Nanobody variants against a Pseudonocardiaceae FAD synthase

A glutamate sits in a loop on the surface of FAD synthase from Pseudonocardiaceae, just ahead of a strand bearing a histidine and a cysteine. With a nearby isoleucine and a second, acidic loop, these residues make up the site that this nanobody (VHH) faces. All structures and binding outcomes here are computed, and none has been measured.

Target sequence: MPNGLREARPVLRAGTGSAATVVDVSRVLPRPRIVAIGTFDGVHRGHRLVVEGCDTVLTFHPHPRAVLAPGERSSVLTDRTRQLRRLASLGVSEVVVVPFDAAWARVPAAEFVDRVLVDRLSAEHVCVGANFRFGAQGAGSPQTLAADGRFGTSVVPLLVDAGEPVSSSRIRVLIDSGDVEQAAGLLGAPHIQPATRDGDGRLHFAPELAVPRSGDFEVLIDGTPGRWRPAQPPGAGAAGPGAETVEVTFLRPVGASW

Starting nanobody: EVQLVESGGGLVQPGGSLTLSCAASGSISNIVRRAWYRQAPGKKRELVAGITSRGRIDYADSVKGRFTISRDNAKNSVYLQMNSLRAEDTAVYYCAVTKMRGRSRRHWGQGTLVTVSS

Predicted complex (target, then binder):
Amino acid sequence: MPNGLREARPVLRAGTGSAATVVDVSRVLPRPRIVAIGTFDGVHRGHRLVVEGCDTVLTFHPHPRAVLAPGERSSVLTDRTRQLRRLASLGVSEVVVVPFDAAWARVPAAEFVDRVLVDRLSAEHVCVGANFRFGAQGAGSPQTLAADGRFGTSVVPLLVDAGEPVSSSRIRVLIDSGDVEQAAGLLGAPHIQPATRDGDGRLHFAPELAVPRSGDFEVLIDGTPGRWRPAQPPGAGAAGPGAETVEVTFLRPVGASW
Amino acid sequence: EVQLVESGGGLVQPGGSLTLSCAASGSISNIVRRAWYRQAPGKKRELVAGITSRGRIDYADSVKGRFTISRDNAKNSVYLQMNSLRAEDTAVYYCAVTKMRGRSRRHWGQGTLVTVSS
């Protein structure tokens, strides 16, 4: 619930000034590329180590887990717009998207390397995290890539924080429990989500977005200070016609933390 | 650490030619790509040309047919031959290398100014 901080007109987000091009893998023209491969939801600190120095990100949409295990949904840390913005800040000029479906899930690892990395992308070098798997039955691994010889391979160790890997799953748990400050620490950036704001000033988040499930939070709404708490009644506050899109930055819990 | 020294910038007339050079020294192992970028006033830095350790070359569309990248591995140097220069080629040109040591990194020179004007 907004605290009645000055509800000025939302600050329209400026264009990023630097934008990565998004291209479907089927429409990509070959050129030598330095490619980071992964889903990169959140573009967290561990992801940045994989991506830094690469000109191209190869990613999958929808997320392979959503296709392969539809009952096991994971909340989304970054929408496409914020993902592209964060990747561009790392020097990525191109994001190549595999439109992932059941047919792609059955492609053998060797065929994926031949068709996508070699033929479509002309990869010069490929960067992956140590836990990356690909190809049918997850048979492809960083070892598969390193052994190929048609491109160089860098396998980036998982970044560890306080004895545990930095991961999108760990960040989702933190956000769900309201620990947006620790989540921002692992992301290396504030947690930001798009919302629609209705005529009453209420914020509505798409159900797939990672937001706190309970609590009261200090936020920025298009850069303007505000407060937010999750909607309590089911179905209440659905955005109506004329709602506007805003960017919500989760700063910290409001509370009696001592 | 890798050090990059650009040279060859200057003032040139439209239609003229210029050759940029970049010598790399220091920690030069694991370089996977050498490239030239440029930044014109008020614009973002953009790739001009790149050459990979395997010898594969890429050019920005705006310079294809006019610019040529080459390298001399013995001198740890990369060159940019710029022909048929136009006013819109006016920019600071940066040499860059990408190294891979478990993750990729891009390293930059200080830049050299190219001004194309009559």
């Amino acid at each position: 619930m907004p605290n009645g901080l000055r509800e000025a007109r939302p600050v329209l987000r400026a264009g990023t000034g630097s934008a990565a091009t998004v291209v479907d893998v089927s429409r990509v023209l070959p050129r030598p590329r330095i490619v980071a491969i992964g889903t990169f939801d959140g573009v967290h600190r561990g992801h940045r180590l994989v991506v830094e120095g690469c000109d191209t990100v190869l990613t999958f949409h929808p997320h392979p887990r959503a296709v392969l295990a539809p009952g096991e949904r994971s909340s989304v840390l970054t929408d496409r717009t914020r993902q592209l913005r964060r990747l561009a800040s790392l020097g990525v000029s191109e994001v190549v998207v595999v439109p992932f479906d059941a047919a792609w899930a059955r492609v053998p690892a060797a065929e994926f390397v031949d068709r996508v990395l070699v033929d479509r992308l002309s990869a010069e070098h490929v960067c992956v995290g140590a836990n990356f798997r690909f190809g049918a039955q997850g048979a492809g691994s960083p070892q598969t890539l390193a052994a190929d010889g048609r491109f160089g391979t860098s396998v980036v160790p998982l970044l560890v924080d306080a004895g545990e890997p930095v991961s999108s799953s760990r960040i989702r748990v933190l956000i769900d429990s309201g620990d947006v400050e620790q989540a921002a620490g692992l992301l290396g950036a504030p947690h930001i989500q798009p919302a629609t704001r209705d005529g009453d000033g209420r914020l509505h988040f798409a159900p797939e977005l990672a937001v706190p499930r309970s609590g009261d939070f200090e936020v920025l709404i298009d850069g303007t200070p505000g407060r937010w708490r999750p909607a309590q009644p089911p179905g209440a506050g659905a955005a109506g016609p004329g709602a506007e899109t805003v960017e919500v930055t989760f700063l910290r819990p409001v509370g009696a933390s001592w | 650490e890798v050090q990059l020294v650009e040279s060859g910038g200057g003032l040139v007339q439209p239609g003229g030619s210029l050759t940029l050079s970049c010598a790399a020294s220091g920690s030069i192992s694991n370089i996977v790509r050498r490239a030239w970028y440029r930044q014109a006033p008020g614009k973002k830095r953009e790739l001009v040309a790149g050459i990979t350790s395997r010898g594969r070359i890429d050019y920005a569309d705006s310079v294809k047919g006019r610019f040529t990248i080459s390298r001399d591995n013995a001198k740890n140097s990369v060159y940019l031959q710029m022909n048929s220069l136009r006013a819109e080629d006016t920019a600071v040109y940066y040499c860059a290398v990408t190294k891979m040591r478990g993750r990729s990194r891009r390293h930059w020179g200080q830049g050299t100014l190219v001004t194309v004007s009559s």

Numbering runs sequentially along each chain and follows no antibody scheme. Each round modifies the reference, meaning the best design so far, and is judged against it.

Round 1 makes R54I/R105I. In CDR2, R54 forms a salt bridge with target E124, lies against F151 and hydrogen bonds to the G149 backbone, while R105 in CDR3 only grazes target E52 and G53. The variant ranks far lower and is dropped. No reliable binding mode emerges. Losing the salt bridge is a plausible cause, though the two changes are not separated.

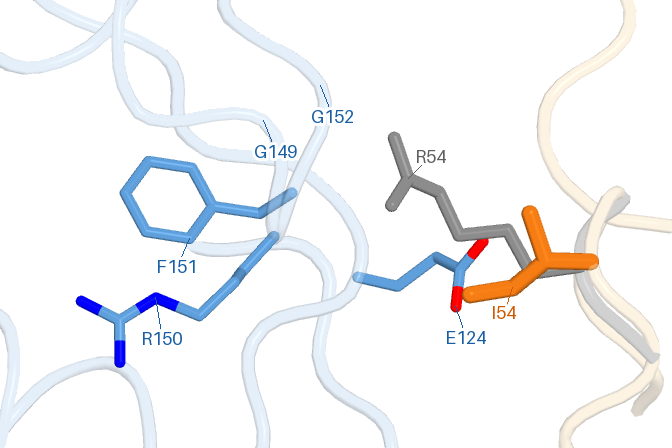
R54I overlaid on the reference pose near target E124, G149 and F151, with the old side chain gray, the new one orange and target residues blue. In every panel, a dashed line is a polar contact in that particular model; a bond that most other predictions lack is treated as absent in the text.

Round 2 tries R54D/M100K, replacing the same arginine along with a CDR3 methionine that rests on target H125 and C127. Predicted affinity decreases sharply, and the start remains the reference. The complex cannot be placed with confidence. Aspartate may be repelled by target E124, and lysine brings a charge to what was a nonpolar contact.

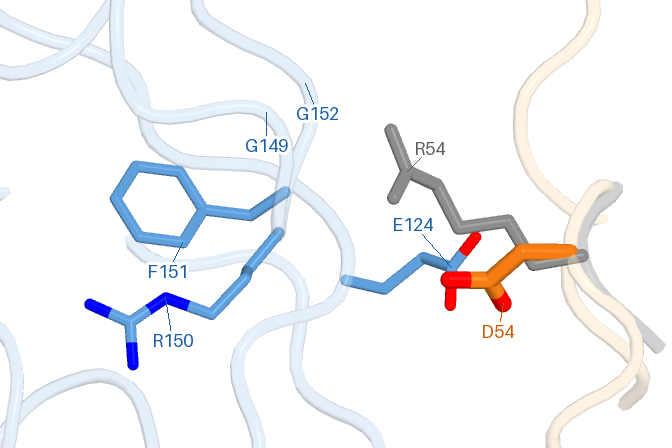
R54D overlaid near target E124, G149 and F151.

Round 3 makes V32I in CDR1, where valine lies against target H125. This is predicted to impair binding severely and is not kept. One extra carbon leaves the nanobody without a dependable pose, which suggests little spare room here.

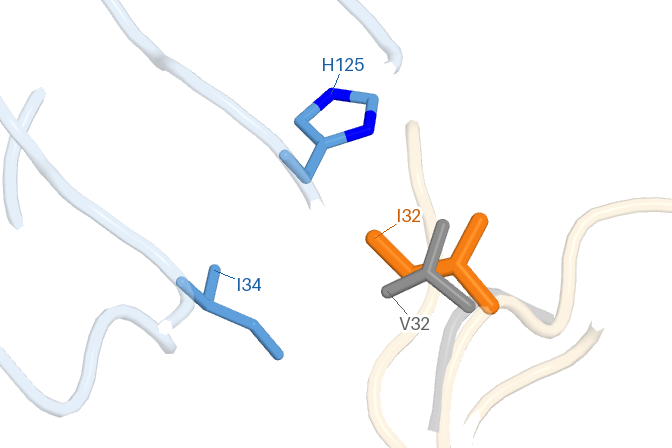
V32I overlaid beside target I34 and H125.

Round 4 tests R33L. This CDR1 arginine pairs with target D55 and leans on I34, but also sits near the like charge of target R31. The variant badly underperforms in silico and is set aside. It has no convincing pose, so the salt bridge probably matters more than any relief from repulsion.

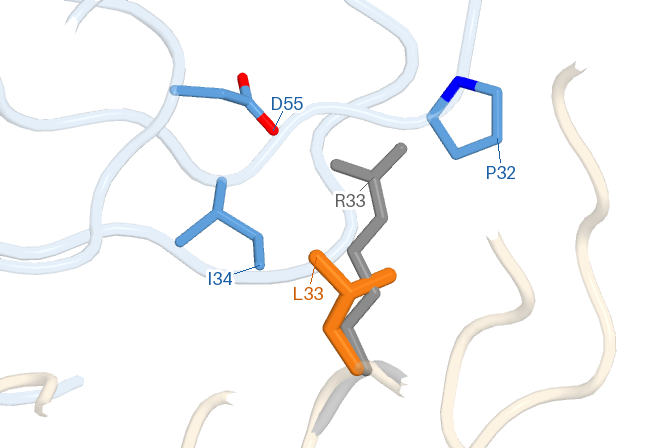
R33L overlaid near target P32, I34 and D55.

Round 5 combines D58G/R106Y. D58 in CDR2 forms a salt bridge with target R31 and contacts P32, and R106 in CDR3 hydrogen bonds to the target G53 backbone. The pair is expected to reduce affinity greatly and is discarded. The placement becomes uncertain, perhaps because polar anchors in two loops go at once.

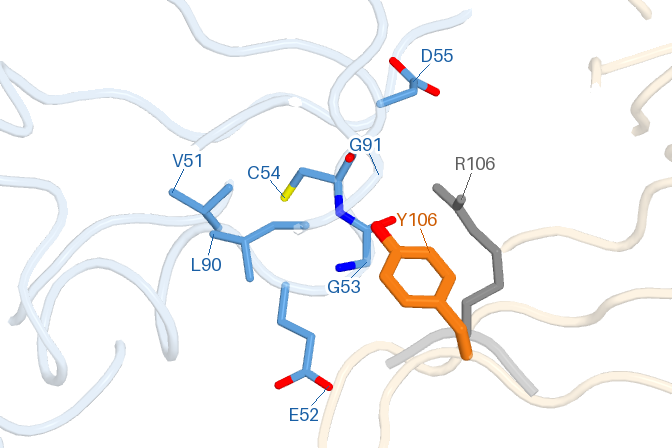
R106Y overlaid near target E52, G53 and D55.

Round 6 makes S53D/R54T in CDR2. S53 just brushes target E124, the salt bridge partner of binder R54. The design ranks far below the reference, which stands. No trustworthy complex results. Removing a positive charge and adding a negative one beside a glutamate could explain this.

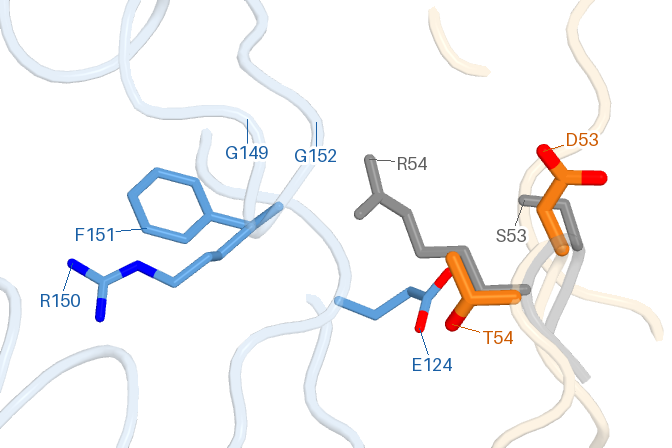
S53D/R54T overlaid near target E124 and F151.

Round 7 brings T98N/R103T to CDR3. T98 sits against target I34 and G53, and R103 has only a glancing contact with target E52. Predicted affinity decreases steeply, so neither change stays. There is no settled pose to inspect, but asparagine lacks the methyl group that may suit threonine to target I34.

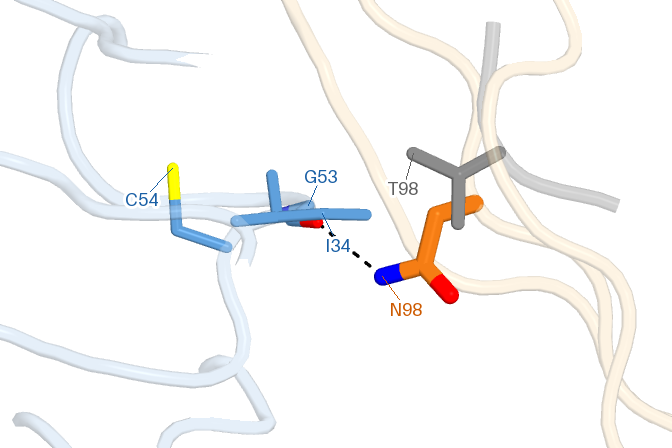
T98N with target I34, G53 and C54.

Round 8 makes V32W at the valine that meets target H125. It is predicted to impair binding heavily and is left behind. As with isoleucine, the nanobody cannot be placed reliably, consistent with a tight limit on size.

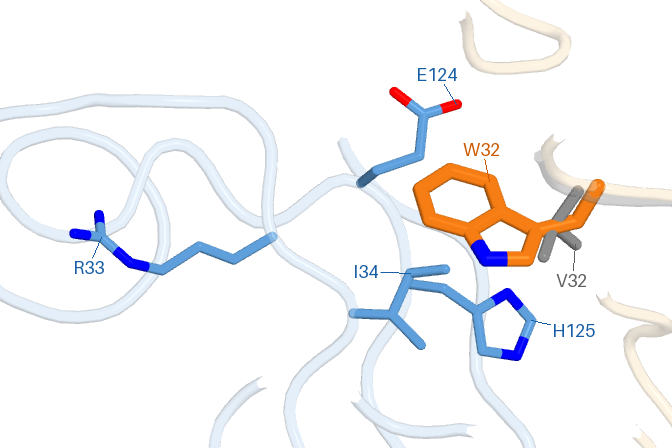
V32W overlaid near target I34, E124 and H125.

Round 9 tries S104E, at a CDR3 serine that scarcely reaches target E52. The variant ranks higher and becomes the reference. The pose shifts, yet the glutamate also only skims E52, so its own contacts do not explain the gain.

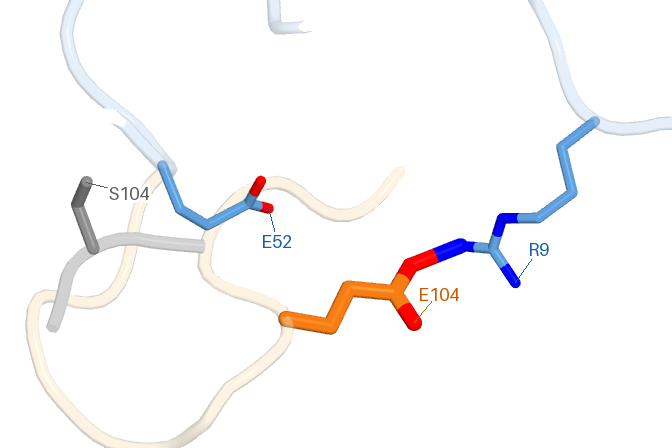
S104E near target R9 and E52, with the old binder overlaid on the new pose.

Round 10 makes T52S/T98N. T52 in CDR2 touches and hydrogen bonds to target E124, while T98 contacts target I34 and G53. A large drop in predicted affinity follows, and the reference holds. No pose is well defined. T98N now appears in two poorly ranked pairs, which casts suspicion on it without isolating it.

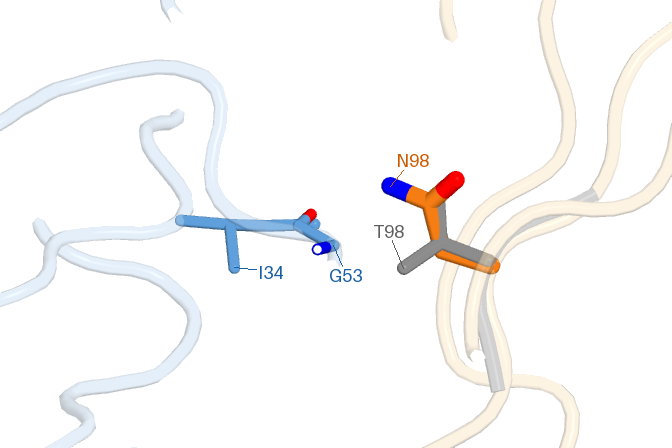
T98N overlaid beside target I34 and G53.

Round 11 applies V32I to the shifted reference, where valine lightly touches target I34, E124 and H125. It ranks far lower, and valine stays. Isoleucine does settle against I34 and H125, but the nanobody moves, so that binder R54 loses its bond to target G149 and binder M100 leaves target I34. The added bulk seems to gain local contact at the expense of the other loops.

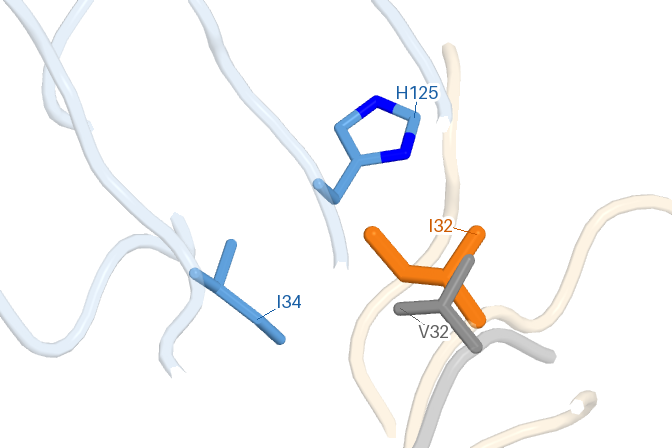
V32I with target I34 and H125.

Round 12 tests R105I/R106H. In this pose, binder R105 hydrogen bonds to the backbone of target L49 and E52, and R106 to that of target G53 and C54. The variant underperforms in silico by a wide margin and is dropped. Its binding mode is unresolved. Isoleucine has no side-chain donor for backbone carbonyls, and histidine may be too short to reach them.

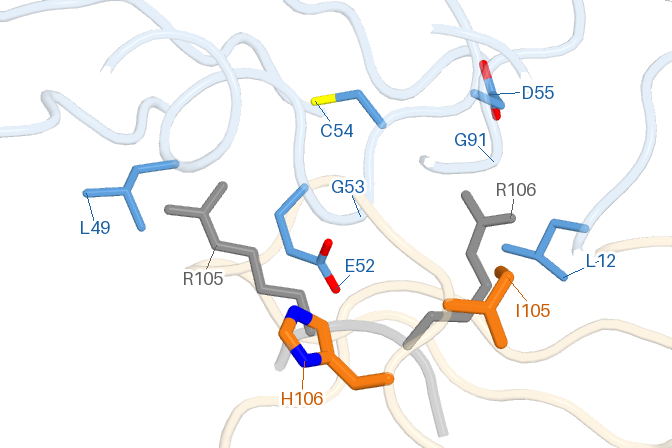
R105I/R106H overlaid near target L49, E52, G53 and C54.

Round 13 makes S53D/E104Q, at residues in marginal contact with target E124 and E52, respectively. Predicted affinity is about unchanged, and the reference is retained. Both new side chains remain at the fringe. Tolerance of S53D here hints that R54T was the costlier change in round 6, although the background differs.

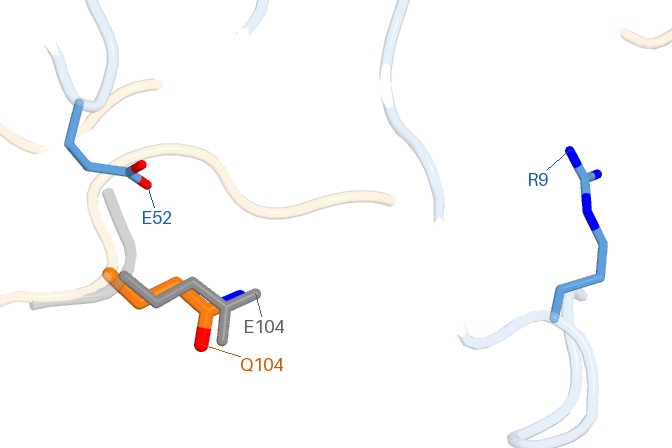
E104Q with target R9 and E52.

Round 14 pairs K99V/E104V in CDR3. K99 has no lasting target contact, and E104 only grazes target E52. Predicted affinity increases greatly, and both changes enter the reference. V99 still makes no steady contact, but in a shifted pose V104 nestles against target G53, H125 and C127. Binder V32, K44 and R103 gain contacts with target I34, S18 and L49, respectively, while binder T98, M100 and R105 lose theirs with G53, I34 and L49. Covering the strand surface with a small nonpolar side chain is the likeliest benefit, though K99V may contribute by shaping the loop.

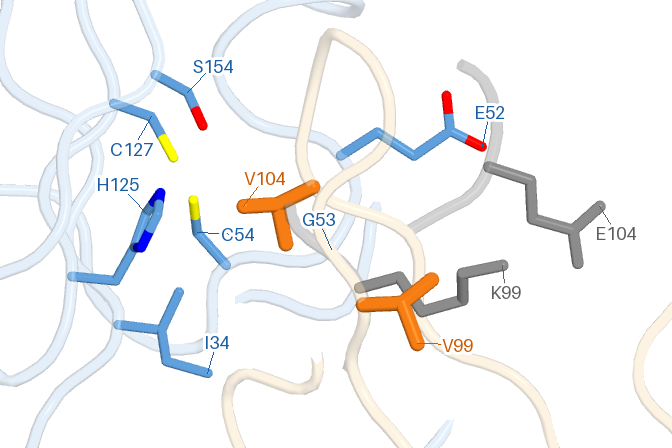
K99V/E104V near target G53, H125 and C127, with the old binder overlaid on the new pose.

Round 15 makes T52Y/M100N. T52 hydrogen bonds to target E124, and M100 now lies on target H125 and S154. The pair is predicted to improve binding and is carried forward. Y52 spreads across target P32, R33, I34 and E124 and hydrogen bonds to the P32 backbone. N100 keeps the H125 contact and hydrogen bonds to S154. As the pose adjusts, target D55 gains a hydrogen bond from framework Y37 and a salt bridge from binder R106, while binder R54 comes off target E124. The broad ring, the new polar bonds or both may account for the gain.

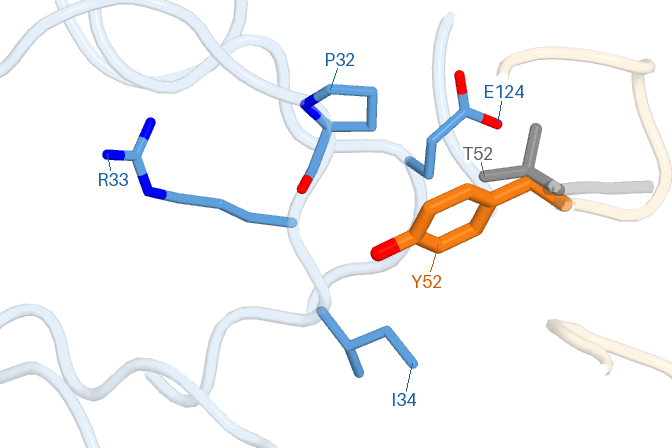
T52Y with target P32, R33, I34 and E124.

Round 16 tries Y52H/V104F, replacing the tyrosine that spans target P32 to I34 and the valine on target G53, H125 and C127. This is expected to reduce affinity sharply, so the reference stands. No credible pose remains. Phenylalanine may overfill the space that valine occupies, and histidine may fall short of the backbone bond that tyrosine makes.

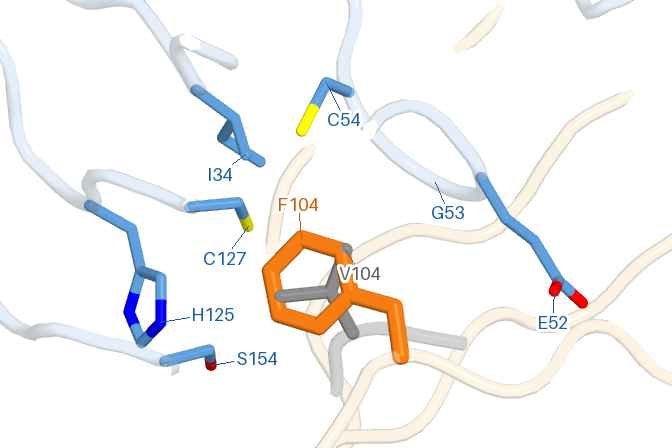
V104F with target G53, H125 and C127.

Round 17 makes R54K/Y59F in CDR2. R54 now rests only on target F151, and Y59 forms a backbone hydrogen bond with target R31. The variant ranks about level with the reference and is not adopted. K54 hydrogen bonds to the target G149 backbone, F59 has no persistent contact, and framework K44 leaves target S18. These small gains and losses may cancel, and unlike the earlier replacements at 54, lysine keeps the positive charge.

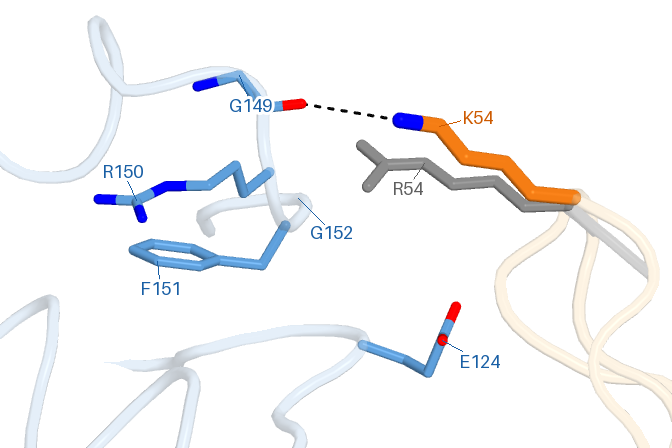
R54K with target E124, G149 and F151.

The best design overall comes from round 15. It carries T52Y/K99V/M100N/S104V relative to the start, ranks far higher than the start, and has a confidently predicted interface.

Final nanobody: EVQLVESGGGLVQPGGSLTLSCAASGSISNIVRRAWYRQAPGKKRELVAGIYSRGRIDYADSVKGRFTISRDNAKNSVYLQMNSLRAEDTAVYYCAVTVNRGRVRRHWGQGTLVTVSS

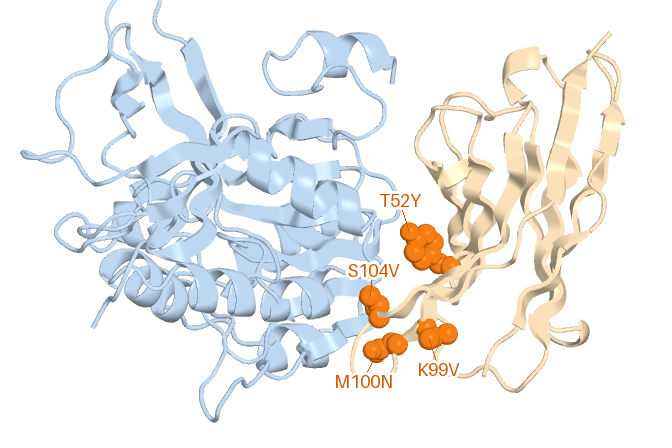
The whole final complex, with the target pale blue, the binder pale orange and side chains that differ from the start as orange spheres.

The predictions favor a binder that fits closely over target I34, H125 and C127. That means compact side chains, with valine at binder positions 32 and 104 and probably threonine at 98. A broad tyrosine at 52, reaching the target P32 backbone, is favored together with asparagine at 100, which bonds to target S154.

Around this center, they favor complementary charges: binder R33 and R106 against target D55, R56 against target E124, R103 against target E52, and D58 against target R31. Binder position 54 appears to suit a long, positive side chain, while 53 seems more permissive.

The clearest things to avoid, each tested alone, are enlarging binder V32 and trading binder R33 for leucine. Evidence from paired changes also argues against removing the positive charge at 54 or 106, and against isoleucine at 105, asparagine at 98, lysine at 100 or a bulky ring at 104.